# Fitting a nanobody to a CdiI immunity protein domain

The surface covered by this nanobody was mostly helical, with a short stretch of loop and a mixture of charged and nonpolar side chains. It belonged to our target, a CdiI immunity protein domain-containing protein from Chloroflexota. All structures and binding effects described here were computed, not measured.

The target sequence was: MTVTTPLQDLRRLERFYNAGFHNRFLDVALRKIVSHQIERDEADLARVEAVLGEFEQRYDLSSTDFWQRYQAGQMPDEADFVEWNAFCKMRQRLVERLHILRGDQADA

The starting nanobody was: EVQLVESGGGVVQPGRSLRLSCAASGFVSRSSLWSWVRQAPGKGLEWIGDIDADGDTDYNPSLKSLVTISRDDSTNTLYLQMNSLRAEDTAIYYCAKLLSLRKPRIYLWGKGTLVTVSS

Computed backbone of the complex, before any changes:
């Protein structure tokens, strides 16, 4: 049994569509895969943002301002701030993933 | 239940190198961030650095030239390599891991391992 990488499979499907072939099953399946991943990352982002909100309320400081200070070494070395930083990093990663998955830049 | 257990601490002479380990016991979901943090006597917690699930590292700028973080996913173990140790590197070293964003929501800390840099 020959195993291809996921990227190889995506390239094969791209060539299939570029050659003018269409298949309703493939159209629906691809849409469902992308939308499912978007929904999962959106749920994770909502949970991360709720945790960030808890920190923001506790310290009366936005996570954006906190993160700038933390990266500049201007926050005290405390457990809460280590955790707050970790959630800020996770938020950034999820936002970047969602940007890609949502196709916010359409290429011609 | 998941636990983080640090090891490799002890007494070491200045100028030497030391590698610390953090083993995740139990059944651990693959999370995106694993960190090293230390606390010197009488001081606050100092973030050393972290590594994500893809192997990308980020370090405290003041420590970047002295430390290296790596992970081995086959053994669920995080490593901290420290070089050219100084007396001010004496601290309790903790690992911490962002395990899951689902309930229960967990950012987990280990119990720490003591490193004493002394002649």
């Amino acid at each position: 049994m020959t195993v291809t990488t996921p990227l190889q499979d995506l390239r094969r499907l791209e060539r299939f569509y570029n050659a003018g072939f269409h298949n309703r099953f493939l159209d629906v399946a691809l849409r469902k895969i992308v939308s499912h991943q978007i929904e999962r990352d959106e749920a994770d982002l909502a949970r991360v943002e709720a945790v960030l909100g808890e920190f923001e309320q506790r310290y009366d400081l936005s996570s954006t301002d906190f993160w700038q200070r933390y990266q500049a070494g201007q926050m005290p070395d405390e457990a809460d701030f280590v955790e707050w930083n970790a959630f800020c990093k996770m938020r950034q990663r999820l936002v970047e993933r969602l940007h890609i998955l949502r196709g916010d830049q359409a290429d011609a | 239940e998941v636990q983080l257990v640090e090891s490799g601490g002890g007494v070491v002479q200045p100028g030497r190198s030391l590698r610390l380990s953090c083993a995740a016991s139990g059944f651990v979901s693959r999370s995106s961030l694993w960190s090293w943090v230390r606390q010197a006597p009488g001081k606050g917690l100092e973030w050393i650095g972290d590594i994500d699930a893809d192997g990308d590292t980020d370090y405290n700028p003041s420590l970047k030239s002295l430390v290296t973080i790596s992970r081995d996913d086959s053994t669920n173990t995080l490593y901290l390599q420290m070089n050219s140790l100084r007396a001010e590197d004496t601290a309790i070293y903790y690992c911490a891991k962002l395990l899951s964003l689902r309930k229960p929501r967990i950012y987990l800390w280990g119990k720490g391992t003591l490193v004493t840099v002394s002649s």

Numbering ran sequentially along each chain, without an antibody scheme. Each mutant was made from, and compared with, the best design so far, called the template.

## 1. Y107->R

The edit Y107->R, in the binder's CDR3 loop, was predicted to weaken binding. It exchanged an aromatic ring for a flexible, positively charged side chain. Neither the starting design nor the mutant could be placed reliably on the target, so no contacts explained the result.

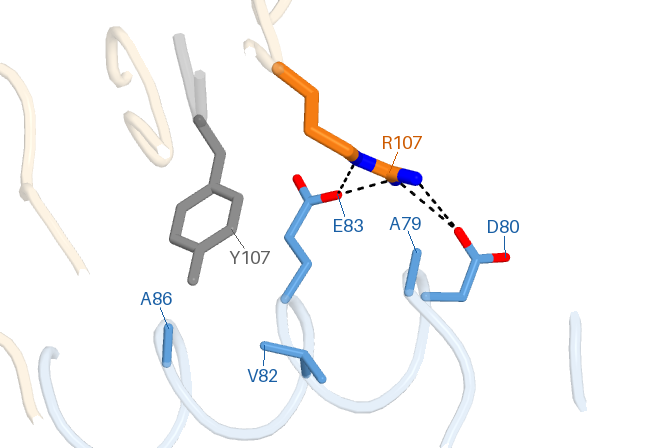
Y107->R with target A79, D80, V82, E83 and A86; close-ups show the old side chain gray, the new one orange and target residues blue. Only one of the repeated predictions is pictured each time, with dashes for its possible hydrogen bonds; some don't hold up in repeat predictions, and the text doesn't count them.

## 2. Y107->D

With Y107->D, predicted affinity was lower. The binding geometry was again uncertain, but both charges had now fared worse than tyrosine, suggesting that the position preferred a neutral or aromatic side chain.

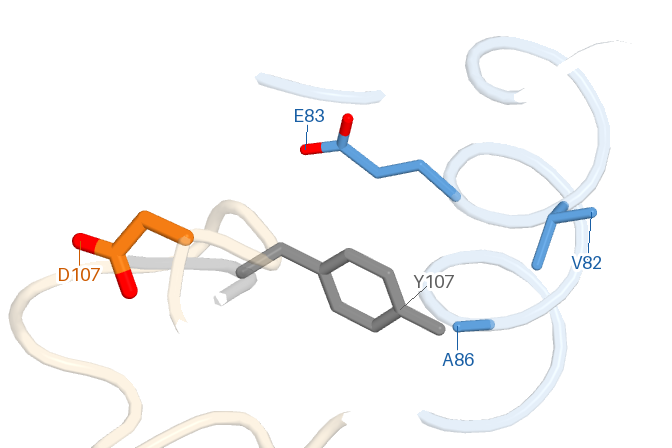
Y107->D with target V82, E83 and A86.

## 3. A53->S + Y107->I

The pair A53->S + Y107->I was disfavored by the calculation. It added a hydroxyl in CDR2 and put a branched hydrocarbon in place of the CDR3 ring. No dependable contacts were available, and neither edit could be blamed alone. The starting design remained the template.

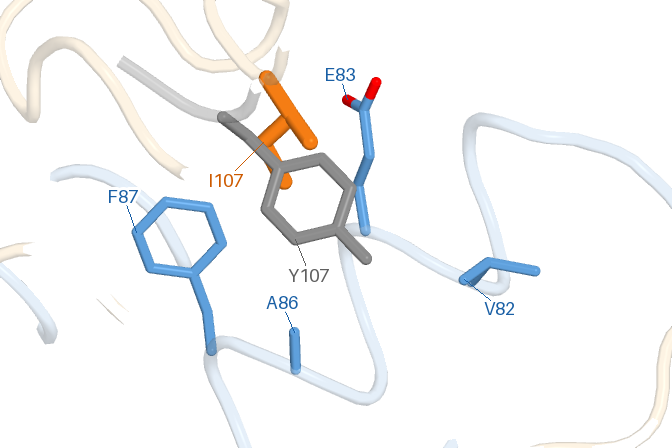
Y107->I with target V82, E83, A86 and F87.

## 4. K103->G + R105->H

Together, K103->G + R105->H in CDR3 were predicted to boost binding. The nanobody now took a defined position, with G103 just grazing target R47 and H105 finding no consistent partner. Removing two positive charges may have eased the approach to the target's arginines, although the edits were not tested separately. This mutant became the template.

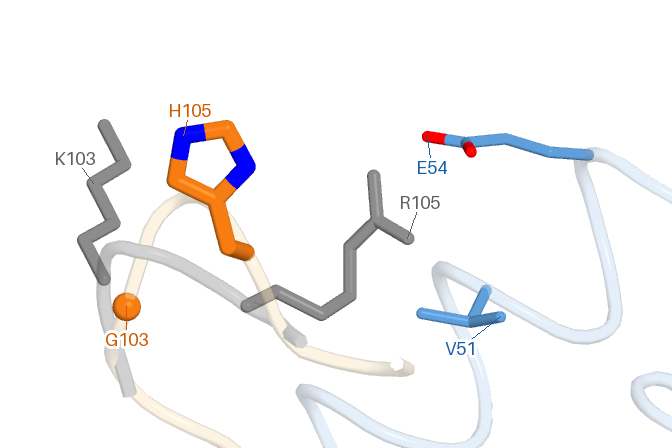
K103->G + R105->H with target V51 and E54.

## 5. H105->L

After H105->L, predicted affinity was about the same. Where histidine had made no lasting contact, leucine rested against target R47, V51 and F87. Elsewhere, however, binder framework residue W109 lost its packing against target A79. The gain and loss may have cancelled, and the template kept H105.

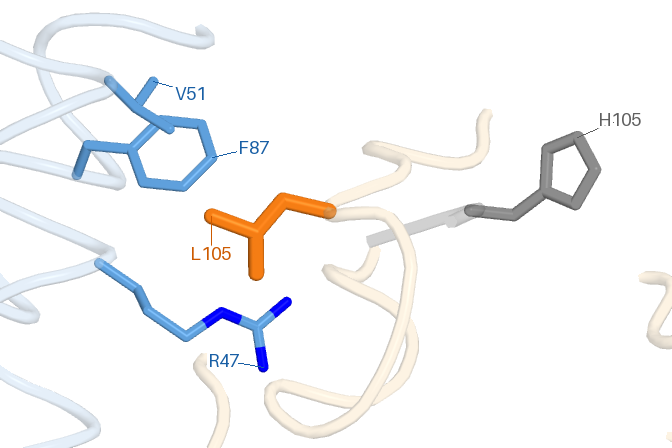
H105->L with target R47, V51 and F87, the old binder overlaid on the new pose.

## 6. R102->Y

The CDR3 edit R102->Y left the modelled interaction essentially as strong as before. Arginine had formed a salt bridge with target D44 and a hydrogen bond to the backbone of target R40, while sitting near that residue's positive charge. Tyrosine hydrogen-bonded to target D44 and the A43 backbone, and leaned on R47. These contacts and the relief from repulsion plausibly offset the lost salt bridge. The edit was not kept.

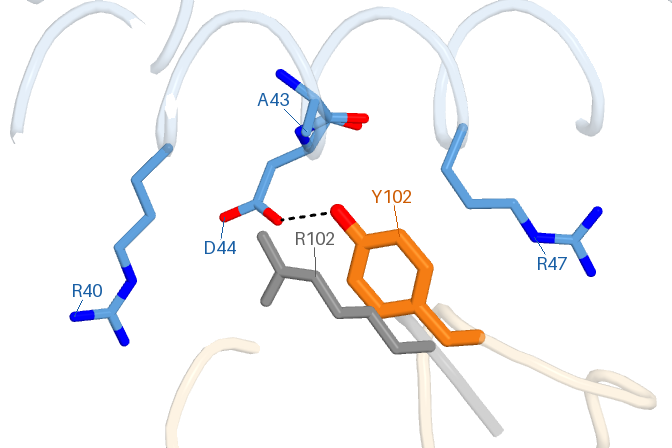
R102->Y with target R40, A43, D44 and R47.

## 7. L98->E

L98->E, near the base of CDR3, made little difference to predicted binding. Glutamate lay against target F87 and M90 as leucine had, presumably using the hydrocarbon part of its side chain. Binder S31 gained packing with target L94, and binder Y107 with F87. Against that, binder R30 approached the like charge of target R97, and binder W109 lost a hydrogen bond to target E83. The template stayed as it was.

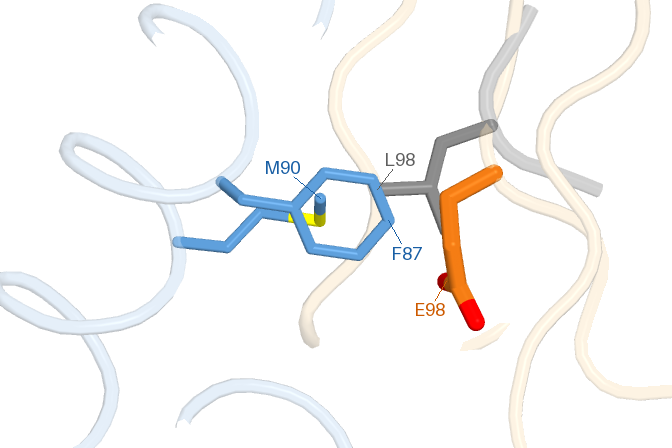
L98->E with target F87 and M90.

## 8. L98->I

With L98->I, the modelled interaction got stronger. Isoleucine preserved the contacts with target F87 and M90 and also reached A86. It branches closer to the backbone than leucine, and that shape apparently suited this nonpolar patch, even though binder W109 again lost its hydrogen bond to target E83. I98 was carried forward.

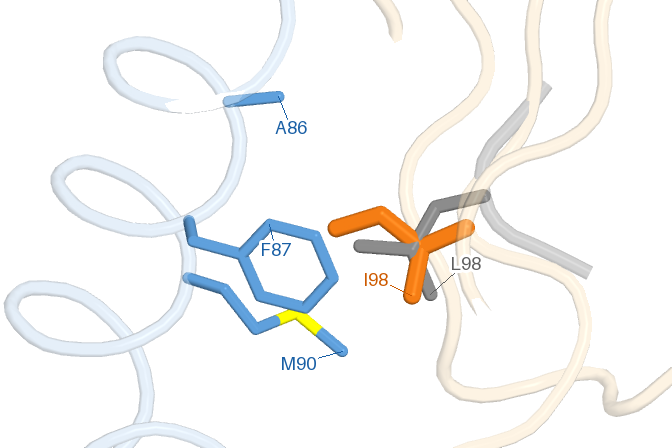
L98->I with target A86, F87 and M90.

## 9. R102->Q + Y107->R

R102->Q + Y107->R was predicted to diminish binding sharply. In the template, R102 had only brushed target R47, whereas Y107 had lain across target E83, A86 and F87. The mutant had no reliable placement and was dropped. Losing the ring seemed the likelier cause, given mutant 1, but the glutamine could also have contributed.

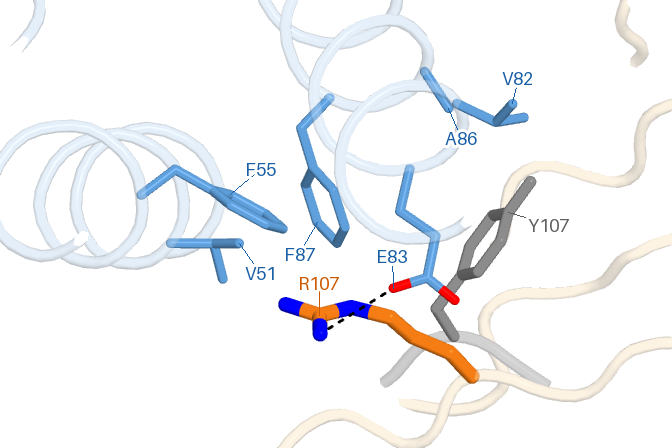
Y107->R with target V51, F55, V82, E83, A86 and F87.

## 10. S31->V + P104->R

The combination S31->V + P104->R, in CDR1 and CDR3, was favored by the calculation. Serine had made glancing contact with target M90, while proline and both new residues had no steady partners.

The gains lay elsewhere. Binder R30 and D54 formed salt bridges with target D44 and R97, respectively, and framework L45 met target E78. Meanwhile, binder L101 lost its packing with target D44 and V48. The benefit may have been indirect, perhaps through altered loop shape, and could not be assigned to either edit. Both entered the template.

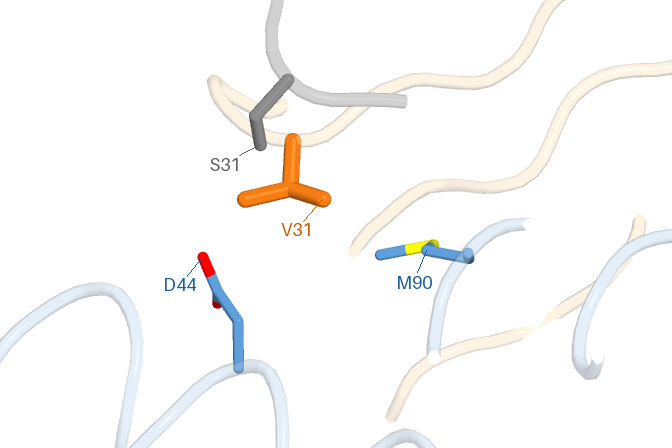
S31->V with target D44 and M90.

## 11. H105->W + Y107->N

For H105->W + Y107->N, predicted affinity was lower. By now histidine sat against target R47, V48, F87 and M90, and tryptophan traded the V48 contact for D44. At binder position 107, asparagine kept the contact with target E83 but lost A86. Binder L33 gained packing with target M90, and binder W109 gained packing and a hydrogen bond with E83. These apparently did not make up for the losses, and neither edit was kept.

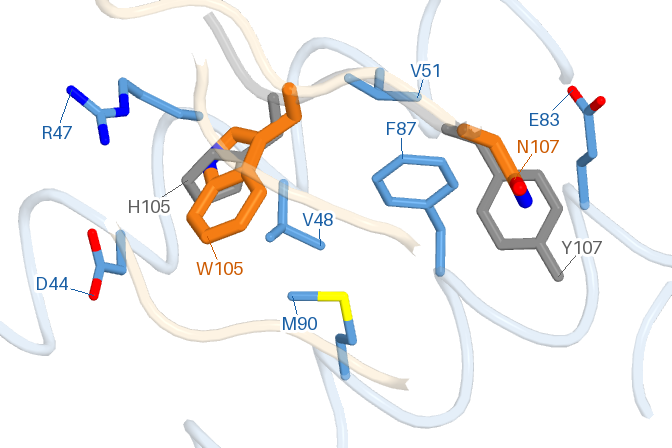
H105->W + Y107->N with target D44, R47, V48, V51, E83, F87 and M90.

## 12. H105->L

The edit H105->L was predicted to strengthen binding. Leucine retained the contacts with target R47, V48 and F87, giving up M90, which binder L33 picked up. Binder S100 gained a hydrogen bond to target R47 as the G103 backbone lost one, and binder R30 settled against target D44.

A nonpolar side chain plausibly suited the valine, the phenyl ring and the hydrocarbon stem of the arginine. Yet the same edit had been neutral in mutant 5, so its value evidently depended on the rest of the binder. L105 joined the template.

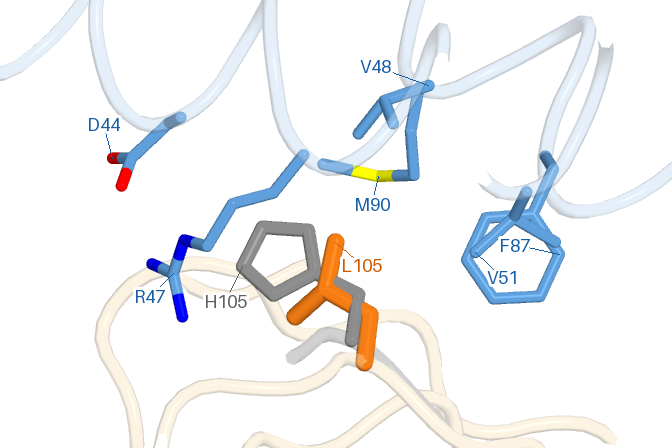
H105->L with target D44, R47, V48, V51, F87 and M90.

## 13. L105->G

With L105->G, the modelled interaction got weaker. Leucine's packing against target R47, V48 and F87 gave way to faint contact with R47, V51 and F87. Binder R30 and Y107 also lost packing with target D44 and V82, respectively. Removing the side chain probably left a gap and loosened the loop, and the template kept leucine.

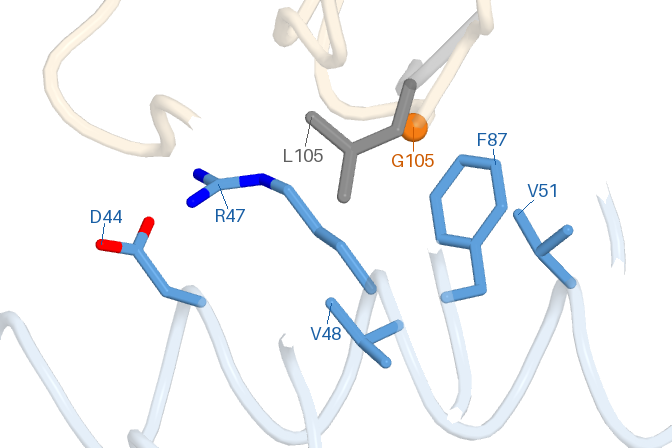
L105->G with target D44, R47, V48, V51 and F87.

## 14. S100->D

S100->D, in CDR3, was neither favored nor disfavored by the calculation. Serine's hydrogen bond to target R47 became a salt bridge, and the binder's G103 backbone regained its hydrogen bond to that arginine. The cost of drawing a charged group out of water may have absorbed the benefit. Serine stayed.

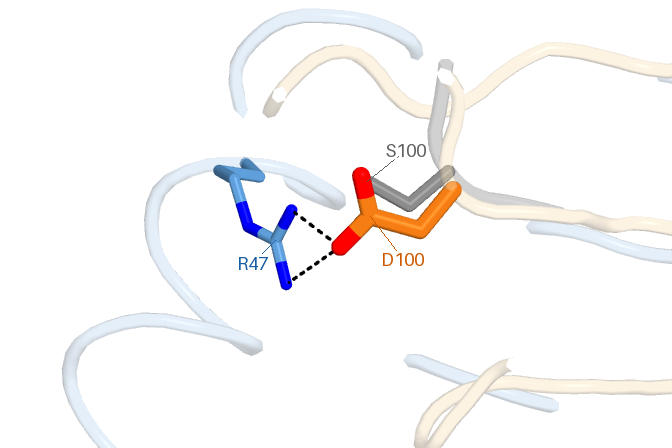
S100->D with target R47.

## 15. Y107->N

On its own, Y107->N was predicted to diminish binding. Tyrosine had spanned target V82, E83 and A86, whereas asparagine reached only E83. Binder W109 gained packing and a hydrogen bond with E83, as in mutant 11, without rescuing the result. The broad ring seemed to offer nonpolar coverage that a small amide could not, and Y107 was retained.

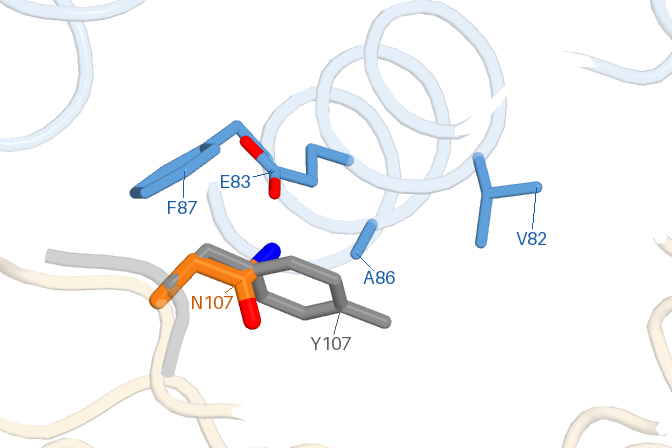
Y107->N with target V82, E83, A86 and F87.

## 16. I98->L + L105->R

I98->L + L105->R restored two starting residues, and predicted affinity was far lower. Binder position 98 shifted from target A86 and F87 to F87 and M90, while arginine held none of L105's contacts. Also lost were binder R30's packing with target D44, binder L45's with target V82, and the hydrogen bond from binder S100 to target R47. Repulsion between R105 and target R47 may have compounded a poorer fit at 98. The mutant was set aside.

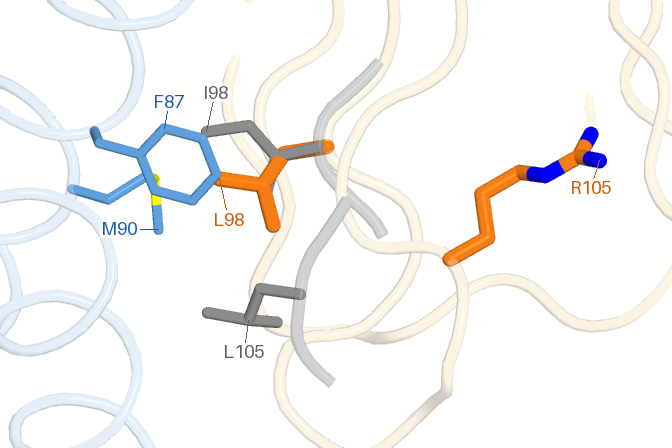
I98->L + L105->R with target F87 and M90, the old binder overlaid on the new pose.

## 17. I98->S

The single edit I98->S was predicted to weaken binding greatly. Isoleucine had nestled against target A86 and F87, but with serine the nanobody could no longer be positioned with confidence. Because glutamate had been tolerated here in an earlier template, lost bulk seemed a better explanation than polarity alone. I98 stayed.

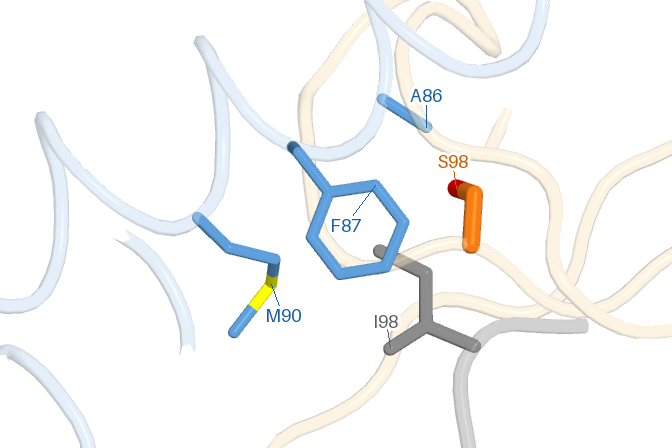
I98->S with target A86, F87 and M90, the mutant overlaid on the template's pose.

## 18. D58->L + L105->K

With D58->L + L105->K, the modelled interaction got much weaker. Binder D58, in CDR2, had formed a salt bridge with target K89, and binder L105 had covered target R47, V48 and F87. The mutant gave no trustworthy arrangement to inspect. Removing the salt bridge, bringing a positive charge near R47, or both could have been responsible. Neither edit was kept.

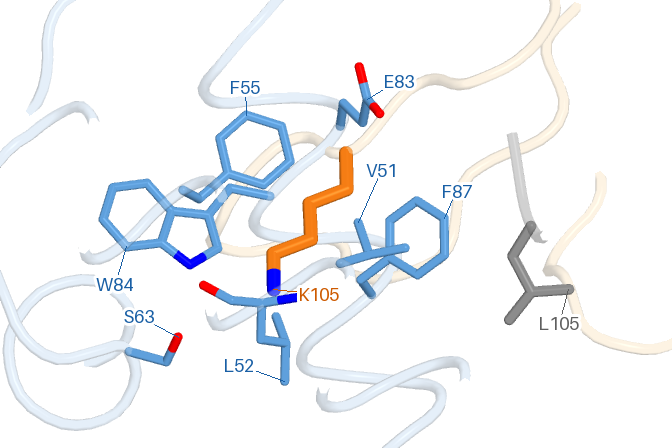
L105->K with target V51, L52, F55, S63, E83, W84 and F87, the mutant overlaid on the template's pose.

## What this target wanted from a binder

The best design overall was mutant 12, carrying S31->V + L98->I + K103->G + P104->R + R105->L. Its predicted affinity was far higher than that of the start, although confidence in its modelled interface was only moderate.

Its sequence was: EVQLVESGGGVVQPGRSLRLSCAASGFVSRVSLWSWVRQAPGKGLEWIGDIDADGDTDYNPSLKSLVTISRDDSTNTLYLQMNSLRAEDTAIYYCAKILSLRGRLIYLWGKGTLVTVSS

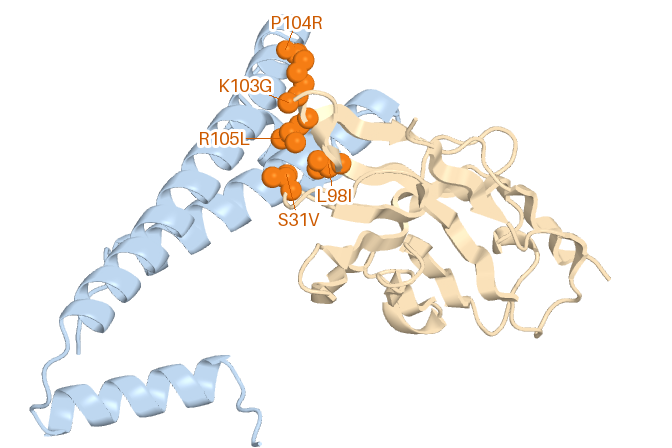
The whole final complex, with the target pale blue, the binder pale orange and side chains that differ from the start as orange spheres.

The predictions favored CDR3 packing around target V48, V82, A86 and F87. That meant branched isoleucine at binder position 98, leucine at 105 once the other edits were in place, and tyrosine at 107. Binder L33 extended the packing over target A86, K89 and M90, while framework L45 and W109 covered target A79 and V82.

Polar contacts surrounded this center. In CDR2, binder D50 and D58 paired with target K89, and binder D52, D54 and D56 with target R93, though none was tested alone. Binder R30 paired with target D44 despite lying near R40 and R47, and either serine or aspartate at binder position 100 served as a partner for R47.

The calculations argued against very small side chains at 98 or 105 and against replacing the ring at 107. They also disfavored positive charge at 105, though only in paired edits. Overall, they favored a binder that laid well-fitted nonpolar and aromatic side chains on the target's helices and met K89 and R93 with acidic ones.